The target was the Arm DNA-binding domain-containing protein from Flagellimonas sp.

Target sequence: MRIRSTFSISFWISTARRNEGTAKIYARITVDSQRANMSLKYTIPIEIWDRKGAKVLGRTKEAQEINTYLMEVETELFQCYRELRSRRSHITPQMVKAHYFGEDINEFTLKNLFEYHNTHNAYSLYKTTQG

Starting minibinder: MKIKALVTVEDEEGQIGLEVDDPENAEKEVREFMEEQGVDTNSEEFKELIEFIENAFASEDIILSKKLPFPNGVFELSGKEFFVEIDKEQ

Computed backbone of the complex, before any changes:
Amino acid sequence: MRIRSTFSISFWISTARRNEGTAKIYARITVDSQRANMSLKYTIPIEIWDRKGAKVLGRTKEAQEINTYLMEVETELFQCYRELRSRRSHITPQMVKAHYFGEDINEFTLKNLFEYHNTHNAYSLYKTTQG
Amino acid sequence: MKIKALVTVEDEEGQIGLEVDDPENAEKEVREFMEEQGVDTNSEEFKELIEFIENAFASEDIILSKKLPFPNGVFELSGKEFFVEIDKEQ
Repeated sequence: MRIRSTFSISFWISTARRNEGTAKIYARITVDSQRANMSLKYTIPIEIWDRKGAKVLGRTKEAQEINTYLMEVETELFQCYRELRSRRSHITPQMVKAHYFGEDINEFTLKNLFEYHNTHNAYSLYKTTQG
Repeated sequence: MKIKALVTVEDEEGQIGLEVDDPENAEKEVREFMEEQGVDTNSEEFKELIEFIENAFASEDIILSKKLPFPNGVFELSGKEFFVEIDKEQ
């Protein structure tokens, strides 16, 4: 049994269609063994991405701006996690993502989920797993 | 508003993935991506993964209109773990 929860952020890019040559940057939020991804605002040439370093290569002003933005995103996501942790004993990466966008889960959303589950619909056909 | 599917896997150099936003090309794009990862796409596991994505696109209106949680799934193919997530299109 875990004594405390874990939280981490990593960045990755889509392997876009080869003919396009660019890829959108994503953040992966991991809480314990669960994960969620969120798209970020930059699309970059694939060849300038350092997959192991999770950052843009080079010392240009543009590369530095992107890498600074990534650090800022990580800091803000960590703050979202801390805020949620102060009020909840159970945190999911989806909660962190929602909080980051100002879209926190509320009573109406929980009611809609229960009504959906109880009425049997297309949603129950998915294979869903939380990480 | 529309949905997209994200198909991701991790290797020694970190996470890589594919964004799928066109259901008509989804199977072709995912097959090409997975074959680049050395996966045998002639398997029931591949069919199940594709059905998951296709069902999500077929349910787009319900998911968005009823504000349901976006589905996700973990699929193991050729010894690799793929994470498939449905999300909002920007």

All structures and binding effects here were model predictions, and experiments might show otherwise.

The first candidate was p.Lys66Leu/p.Phe75Ile. In the binder, helical Lys66 grazed target Asn112, and strand residue Phe75 had no steady partner. Predicted affinity was essentially unchanged, so the starting design remained the running best. In a shifted pose, Leu66 only brushed target Asn121 and Leu125, and Ile75 stayed unengaged, suggesting that both positions were peripheral.

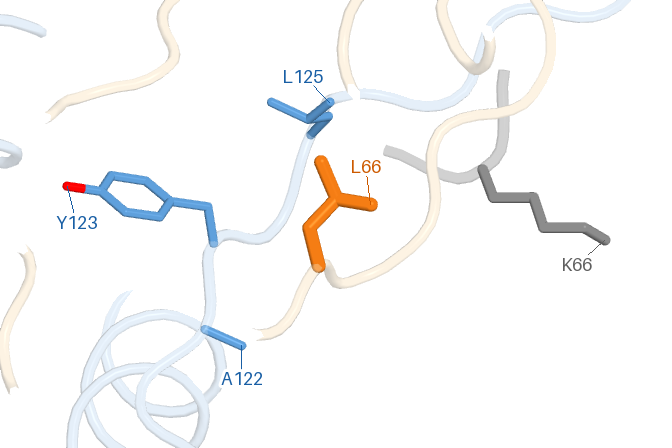
p.Lys66Leu near target Ala122, Tyr123 and Leu125, with the old side chain gray, the new one orange and target residues blue. Only one of the repeated predictions is pictured each time, with dashes for its possible hydrogen bonds; the discussion ignores those that don't recur across predictions.

Next came p.Gly17Leu/p.Phe52Glu. Gly17, in the binder's second strand, hydrogen-bonded backbone to backbone with target Thr15, while helical Phe52 made no lasting target contact. The pair was predicted to impair binding and was dropped. The model could not place the binder reliably. Leucine may have crowded the backbone pairing, or glutamate may have unsettled the helix.

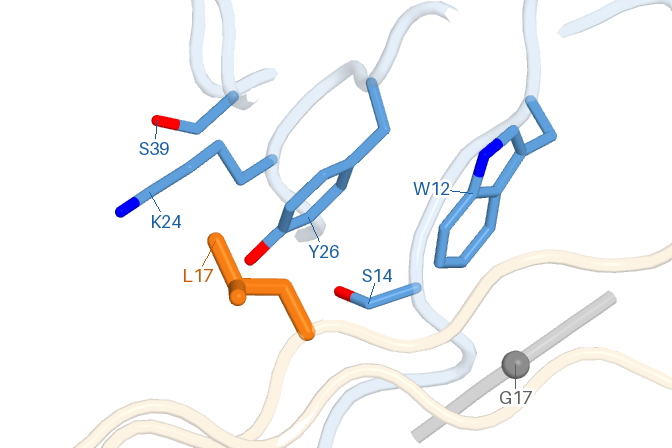
p.Gly17Leu overlaid on the earlier pose, with target Trp12, Ser14, Lys24 and Tyr26.

In p.Glu13Trp/p.Gly17Gln, the same glycine changed along with a binder loop glutamate that formed a salt bridge with target Arg51. This candidate was expected to be a weaker binder. No dependable pose emerged, and either the lost charge or the added bulk at position 17 could have been responsible.

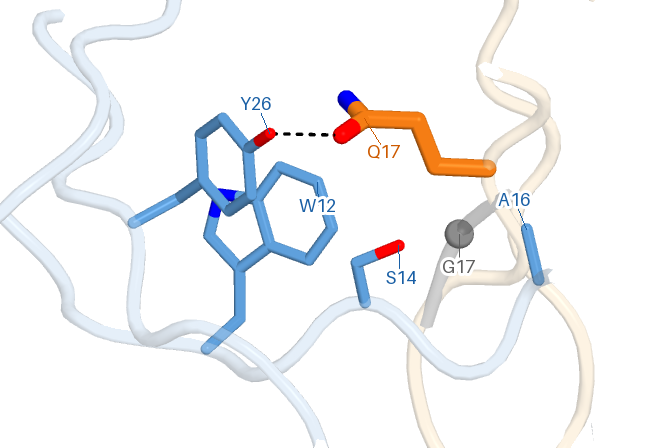
p.Gly17Gln with target Trp12, Ser14, Ala16 and Tyr26.

The edits p.Phe33His/p.Glu85Asp altered a residue of the binder's first helix that skimmed target Thr15, and a fourth-strand glutamate that lay against target Ala36 and hydrogen-bonded to Asn37. They were expected to enhance affinity, and this became the running best. His33 remained marginal, but Asp85 formed a salt bridge with target Arg35, and the pose shifted to let binder Thr8 hydrogen-bond to target Arg28. The shorter acid plausibly suited Arg35, although neither edit was tried alone.

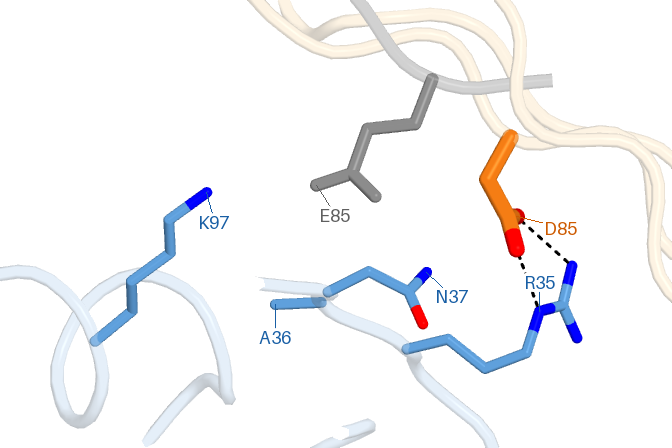
p.Glu85Asp with target Arg35, Ala36, Asn37 and Lys97.

Two binder strand acids changed in p.Glu19Ser/p.Asp87Glu. Glu19 had paired with target Lys24 and hydrogen-bonded to Tyr26, while Asp87 had paired with target Lys97. Predicted binding was greatly impaired. Ser19 kept only a backbone bond to target Ser14, and Glu87 turned to target Asn37. Giving up the bridges to both lysines was the likely cost.

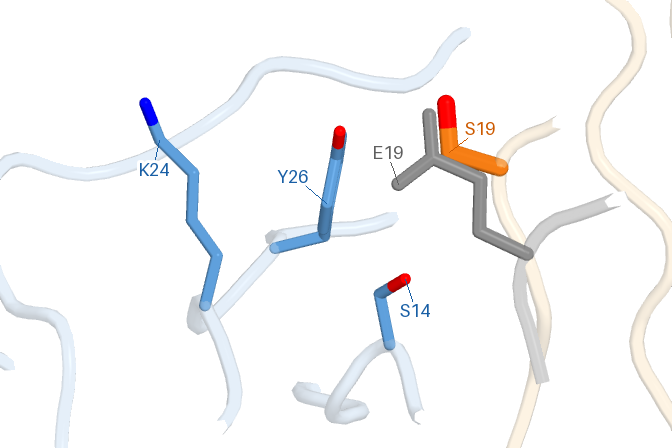
p.Glu19Ser with target Ser14, Lys24 and Tyr26.

With p.Gly17Ala/p.Glu29Pro, the edits fell on the glycine, by then backbone-bonded to target Ile13 as well as Thr15, and on a helical glutamate at the fringe of target Arg18. By the model, the candidate was less likely to bind. It adopted a different pose in which neither new residue held the target. Even a methyl group may have obstructed the strand pairing, though proline could also have distorted the helix.

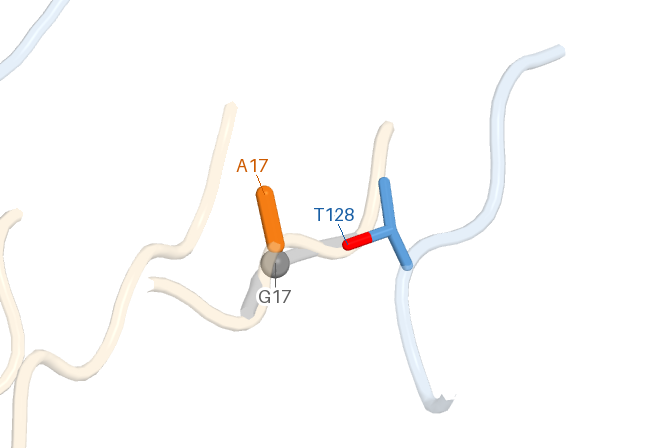
p.Gly17Ala near target Thr128, with the old binder overlaid on the new pose.

Candidate p.Ile16Gly/p.Asp85His replaced a second-strand isoleucine resting against target Thr15 and Arg51, and the aspartate paired with target Arg35. A much weaker binder was expected, and its placement was uncertain. Glycine presumably removed packing and loosened the strand, while histidine offered the arginine no negative charge.

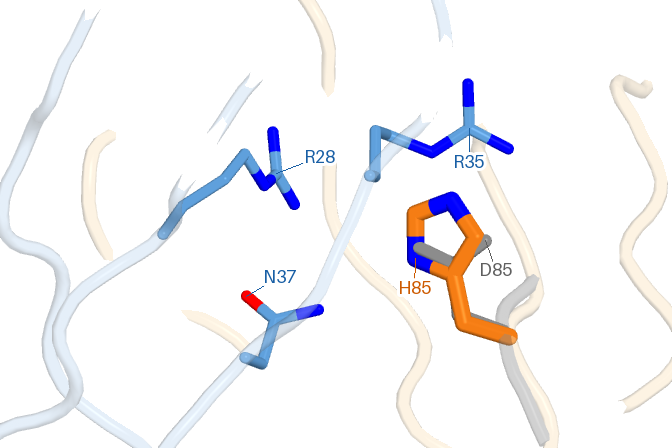
p.Asp85His overlaid on the earlier pose, with target Arg28, Arg35 and Asn37.

Then came p.Asp11Gln/p.Lys88Ile. Binder loop residue Asp11 had a salt bridge to target Arg51, whereas Lys88 scarcely reached target Glu103. The edits were expected to reduce affinity sharply. With no reliable pose to inspect, neutralizing Asp11 seemed the likelier cause, though that remained an inference.

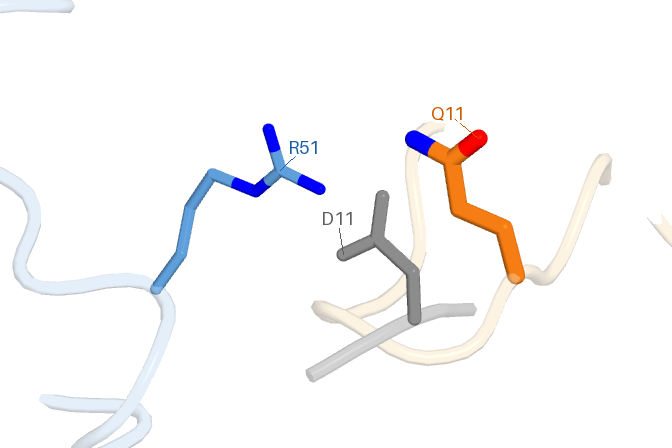
p.Asp11Gln overlaid on the earlier pose, with target Arg51.

In p.Gln15Leu/p.Phe83Tyr, the binder's second-strand glutamine had lain on target Trp12 and hydrogen-bonded to Ser10 and Arg28, and its fourth-strand phenylalanine had rested on target Arg35. This pair was predicted to improve binding and was carried forward. Leu15 nestled against all of the glutamine's side-chain partners, while Tyr83 kept the Arg35 packing and added a hydrogen bond to its backbone. Leucine probably suited the tryptophan ring and the arginine's aliphatic stem, but its contribution could not be separated from the tyrosine's.

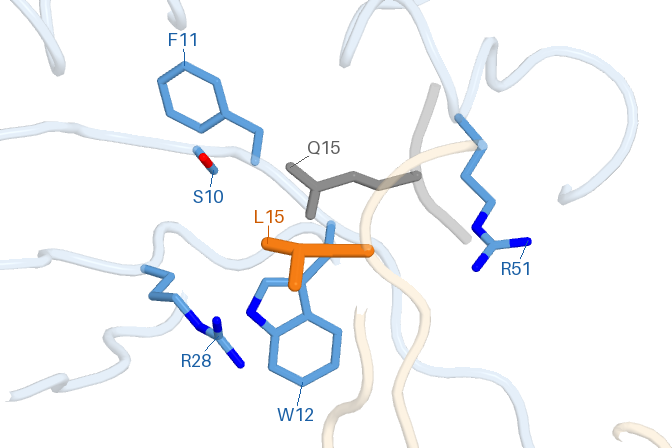
p.Gln15Leu with target Ser10, Phe11, Trp12, Arg28 and Arg51.

The edits p.Leu15Tyr/p.Leu18Gln changed that new leucine and a strand neighbor lying against target Ala16. The model made binding far less likely. Yet Tyr15 kept the leucine's partners, and Gln18 added a hydrogen bond to target Arg18. The pose shifted and contacts around that arginine were reshuffled, but this did not clearly explain so large a drop.

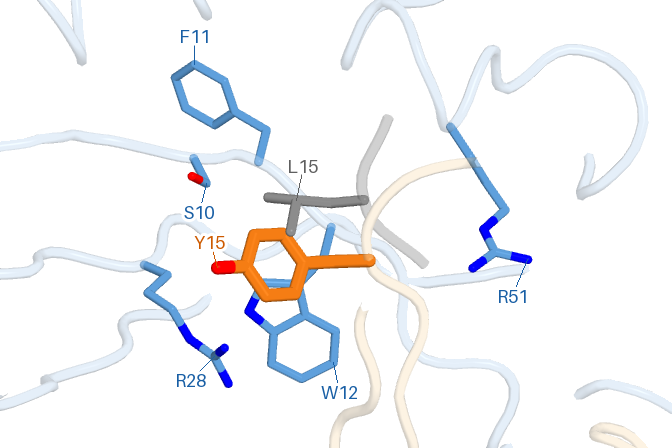
p.Leu15Tyr with target Ser10, Phe11, Trp12, Arg28 and Arg51.

For p.Ser59Tyr/p.Tyr83Met, the outgoing residues were a helical serine without a steady target partner and the tyrosine on target Arg35. Expected affinity fell steeply. Tyr59 reached target Leu125, while Met83 still touched Arg35 but lacked the hydrogen bond. A flat ring may have supported the arginine better than a flexible chain, though Tyr59 could have shared the blame.

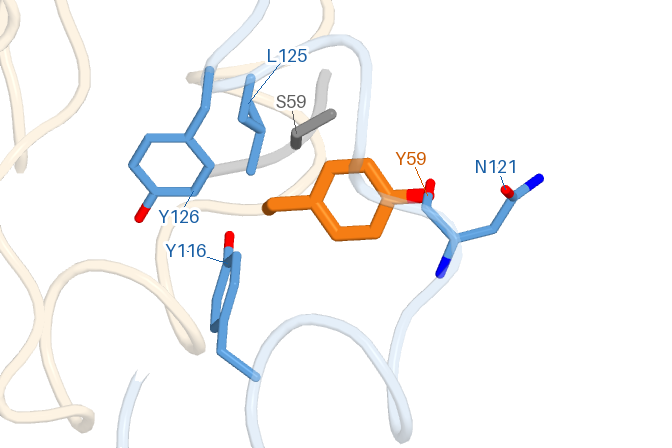
p.Ser59Tyr with target Tyr116, Asn121, Leu125 and Tyr126.

Candidate p.Glu19Tyr/p.Tyr83Gly again changed that tyrosine, along with Glu19, then hydrogen-bonded to target Tyr26 and, through its backbone, to target Arg18. It was predicted to impair binding severely, and the model settled on no trustworthy arrangement. Losing both the carboxylate and the ring probably weakened separate parts of the interface at once.

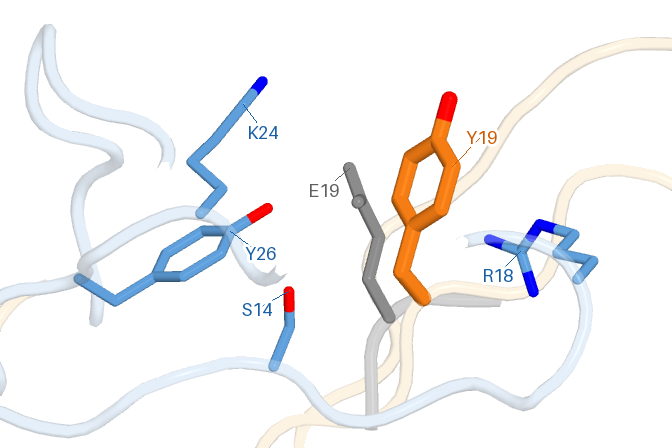
p.Glu19Tyr overlaid on the earlier pose, with target Ser14, Arg18, Lys24 and Tyr26.

In p.Glu12Ile/p.Glu32Asp, the binder's loop glutamate only grazed target Lys52, and its helical one only grazed target Arg17. This candidate was expected to be a far weaker binder. Its pose was unresolved, and such faint original contacts did not account for the result.

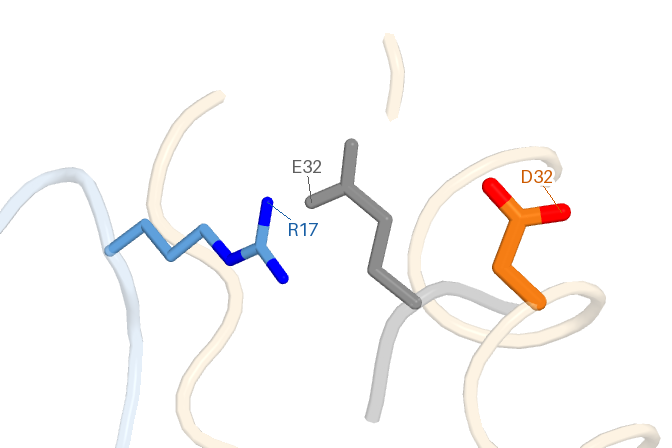
p.Glu32Asp overlaid on the earlier pose, with target Arg17.

The pair p.Val74Thr/p.Glu81Lys lay in binder strands near target Arg35, which Val74 brushed and Glu81 held in a salt bridge. It was expected to enhance affinity and became the running best. Thr74 stayed marginal and Lys81 had no steady partner, so local contacts offered no explanation. The benefit may have come from a shift in pose, which restored binder Ile16 against target Thr15 and the backbone bond from binder Gly17 to target Ile13.

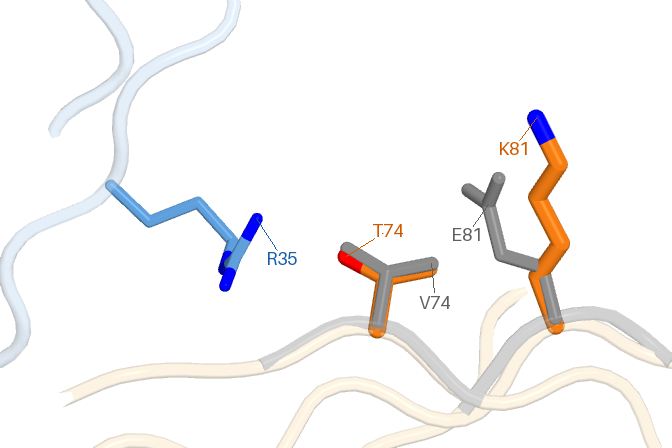
p.Val74Thr/p.Glu81Lys near target Arg35, with the old binder overlaid on the new pose.

Next, p.Leu15Glu/p.Gly17Glu replaced the leucine on target Trp12 and Arg28 and the backbone-paired glycine. By the model, binding became much less likely. Glu15 found no stable partner, and Glu17 leaned on target Trp12 and Ser14 without the glycine's backbone bonds. As with the other replacements of Gly17, a side chain seemed incompatible with close strand pairing.

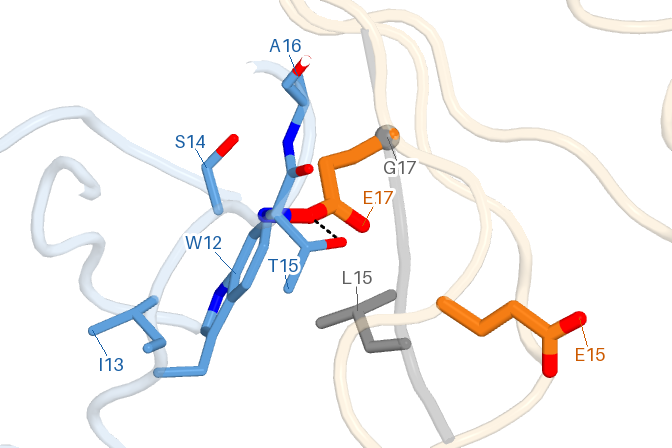
p.Leu15Glu/p.Gly17Glu with target Trp12, Ile13, Ser14 and Thr15, the old binder overlaid on the new pose.

In p.Leu15Glu/p.Glu19Leu, the same leucine changed together with Glu19, which again bridged to target Lys24 and bonded to Tyr26. A large reduction in affinity was predicted. Glu15 formed a salt bridge with target Arg28, but Leu19 made only backbone bonds. The new charge pair evidently could not offset the lost polar contacts and leucine packing.

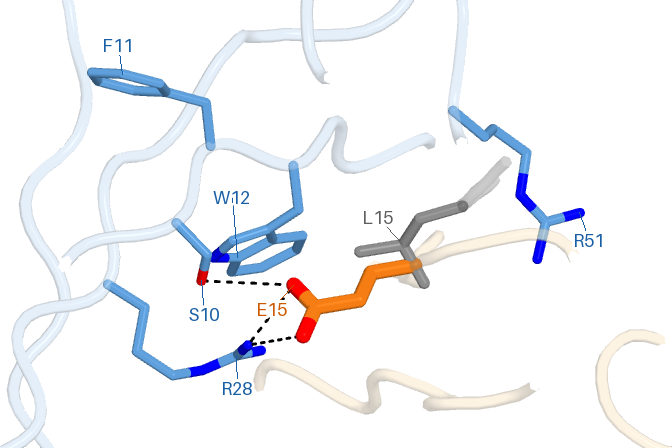
p.Leu15Glu with target Ser10, Phe11, Trp12, Arg28 and Arg51.

The edits p.Glu19Met/p.Asn72Asp combined that glutamate with a third-strand asparagine at the edge of target Arg35. A much weaker binder was expected. Asp72 remained peripheral, while Met19 lay against target Tyr26 without the salt bridge or side-chain hydrogen bond. Binder Lys4 and Leu6 also lost Tyr26, suggesting that nonpolar contact was a poor substitute for the carboxylate.

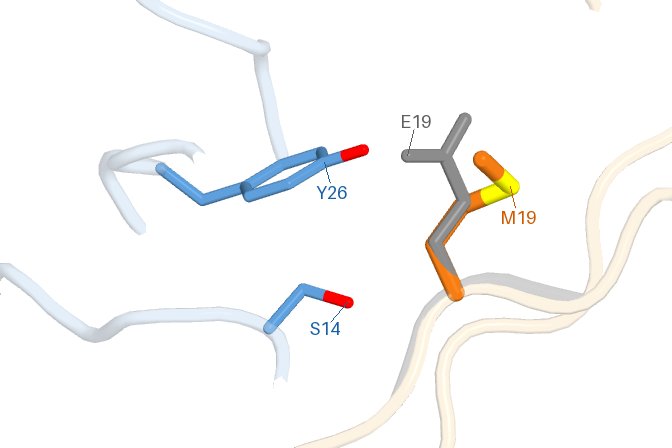
p.Glu19Met with target Ser14 and Tyr26, the old binder overlaid on the new pose.

With p.Leu15Lys/p.Tyr83Asn, the binder exchanged its leucine on target Trp12 and Arg28 and its tyrosine on target Arg35. The pair was predicted to impair binding. Lys15 kept Trp12 but lost Arg28, plausibly through charge repulsion. Asn83 touched and hydrogen-bonded to Arg35, perhaps replacing the ring only in part.

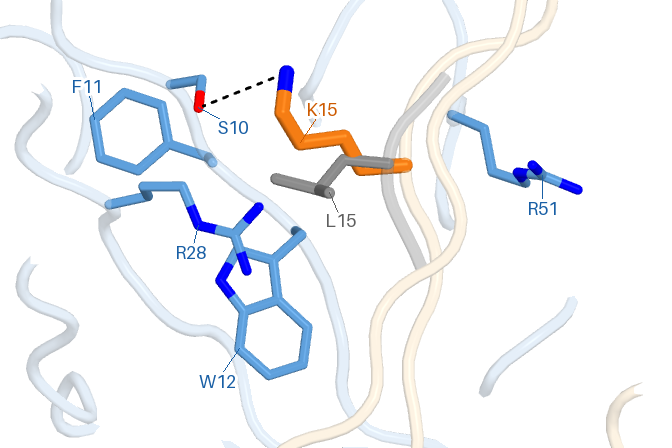
p.Leu15Lys with target Ser10, Phe11, Trp12, Arg28 and Arg51.

Candidate p.Glu19Leu/p.Tyr83Arg removed the acid serving target Lys24 and Tyr26 and the ring against target Arg35. It was far less likely to bind, by the model, which gave no credible pose. Leucine could not replace the polar bonds, and Arg83 probably set like charges side by side.

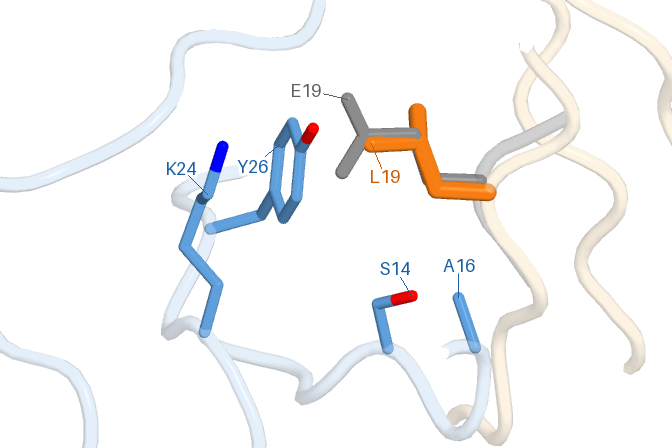
p.Glu19Leu overlaid on the earlier pose, with target Ser14, Ala16, Lys24 and Tyr26.

The best design overall carried p.Gln15Leu/p.Phe33His/p.Val74Thr/p.Glu81Lys/p.Phe83Tyr/p.Glu85Asp. It was expected to be a far stronger binder than the start, and its interface was modelled with confidence.

Final sequence: MKIKALVTVEDEEGLIGLEVDDPENAEKEVREHMEEQGVDTNSEEFKELIEFIENAFASEDIILSKKLPFPNGTFELSGKKFYVDIDKEQ

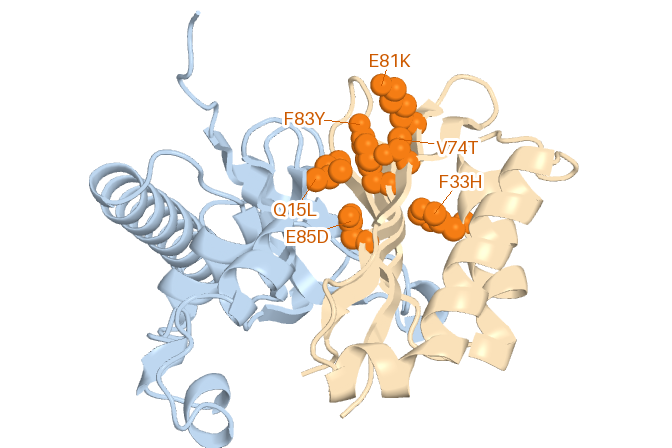
The final complex, with the target pale blue, the binder pale orange and side chains differing from the start as orange spheres.

Because edits came in pairs, preferences at single positions remained inferences. The predictions favored a binder whose second strand ran close along the target, with Gly17 backbone-bonded to target Ile13 and Thr15 and Ile16 packing beside it. Position 15 did best as leucine against target Trp12 and Arg28, a surface also covered by binder Thr8. Position 19 did best as glutamate, meeting target Lys24 and Tyr26.

Around that strand, the predictions favored acids facing the target's basic residues: binder Asp11 at Arg51, Asp85 at Arg35, Asp87 at Lys97, and Glu32 and Glu36 at Arg18. An aromatic residue at binder position 83 suited target Arg35, although the salt bridge from position 81 appeared dispensable. They disfavored every side chain tried at 17, charged or larger replacements for Leu15, loss of the acid at 11, 19 or 85, and loss of the ring at 83.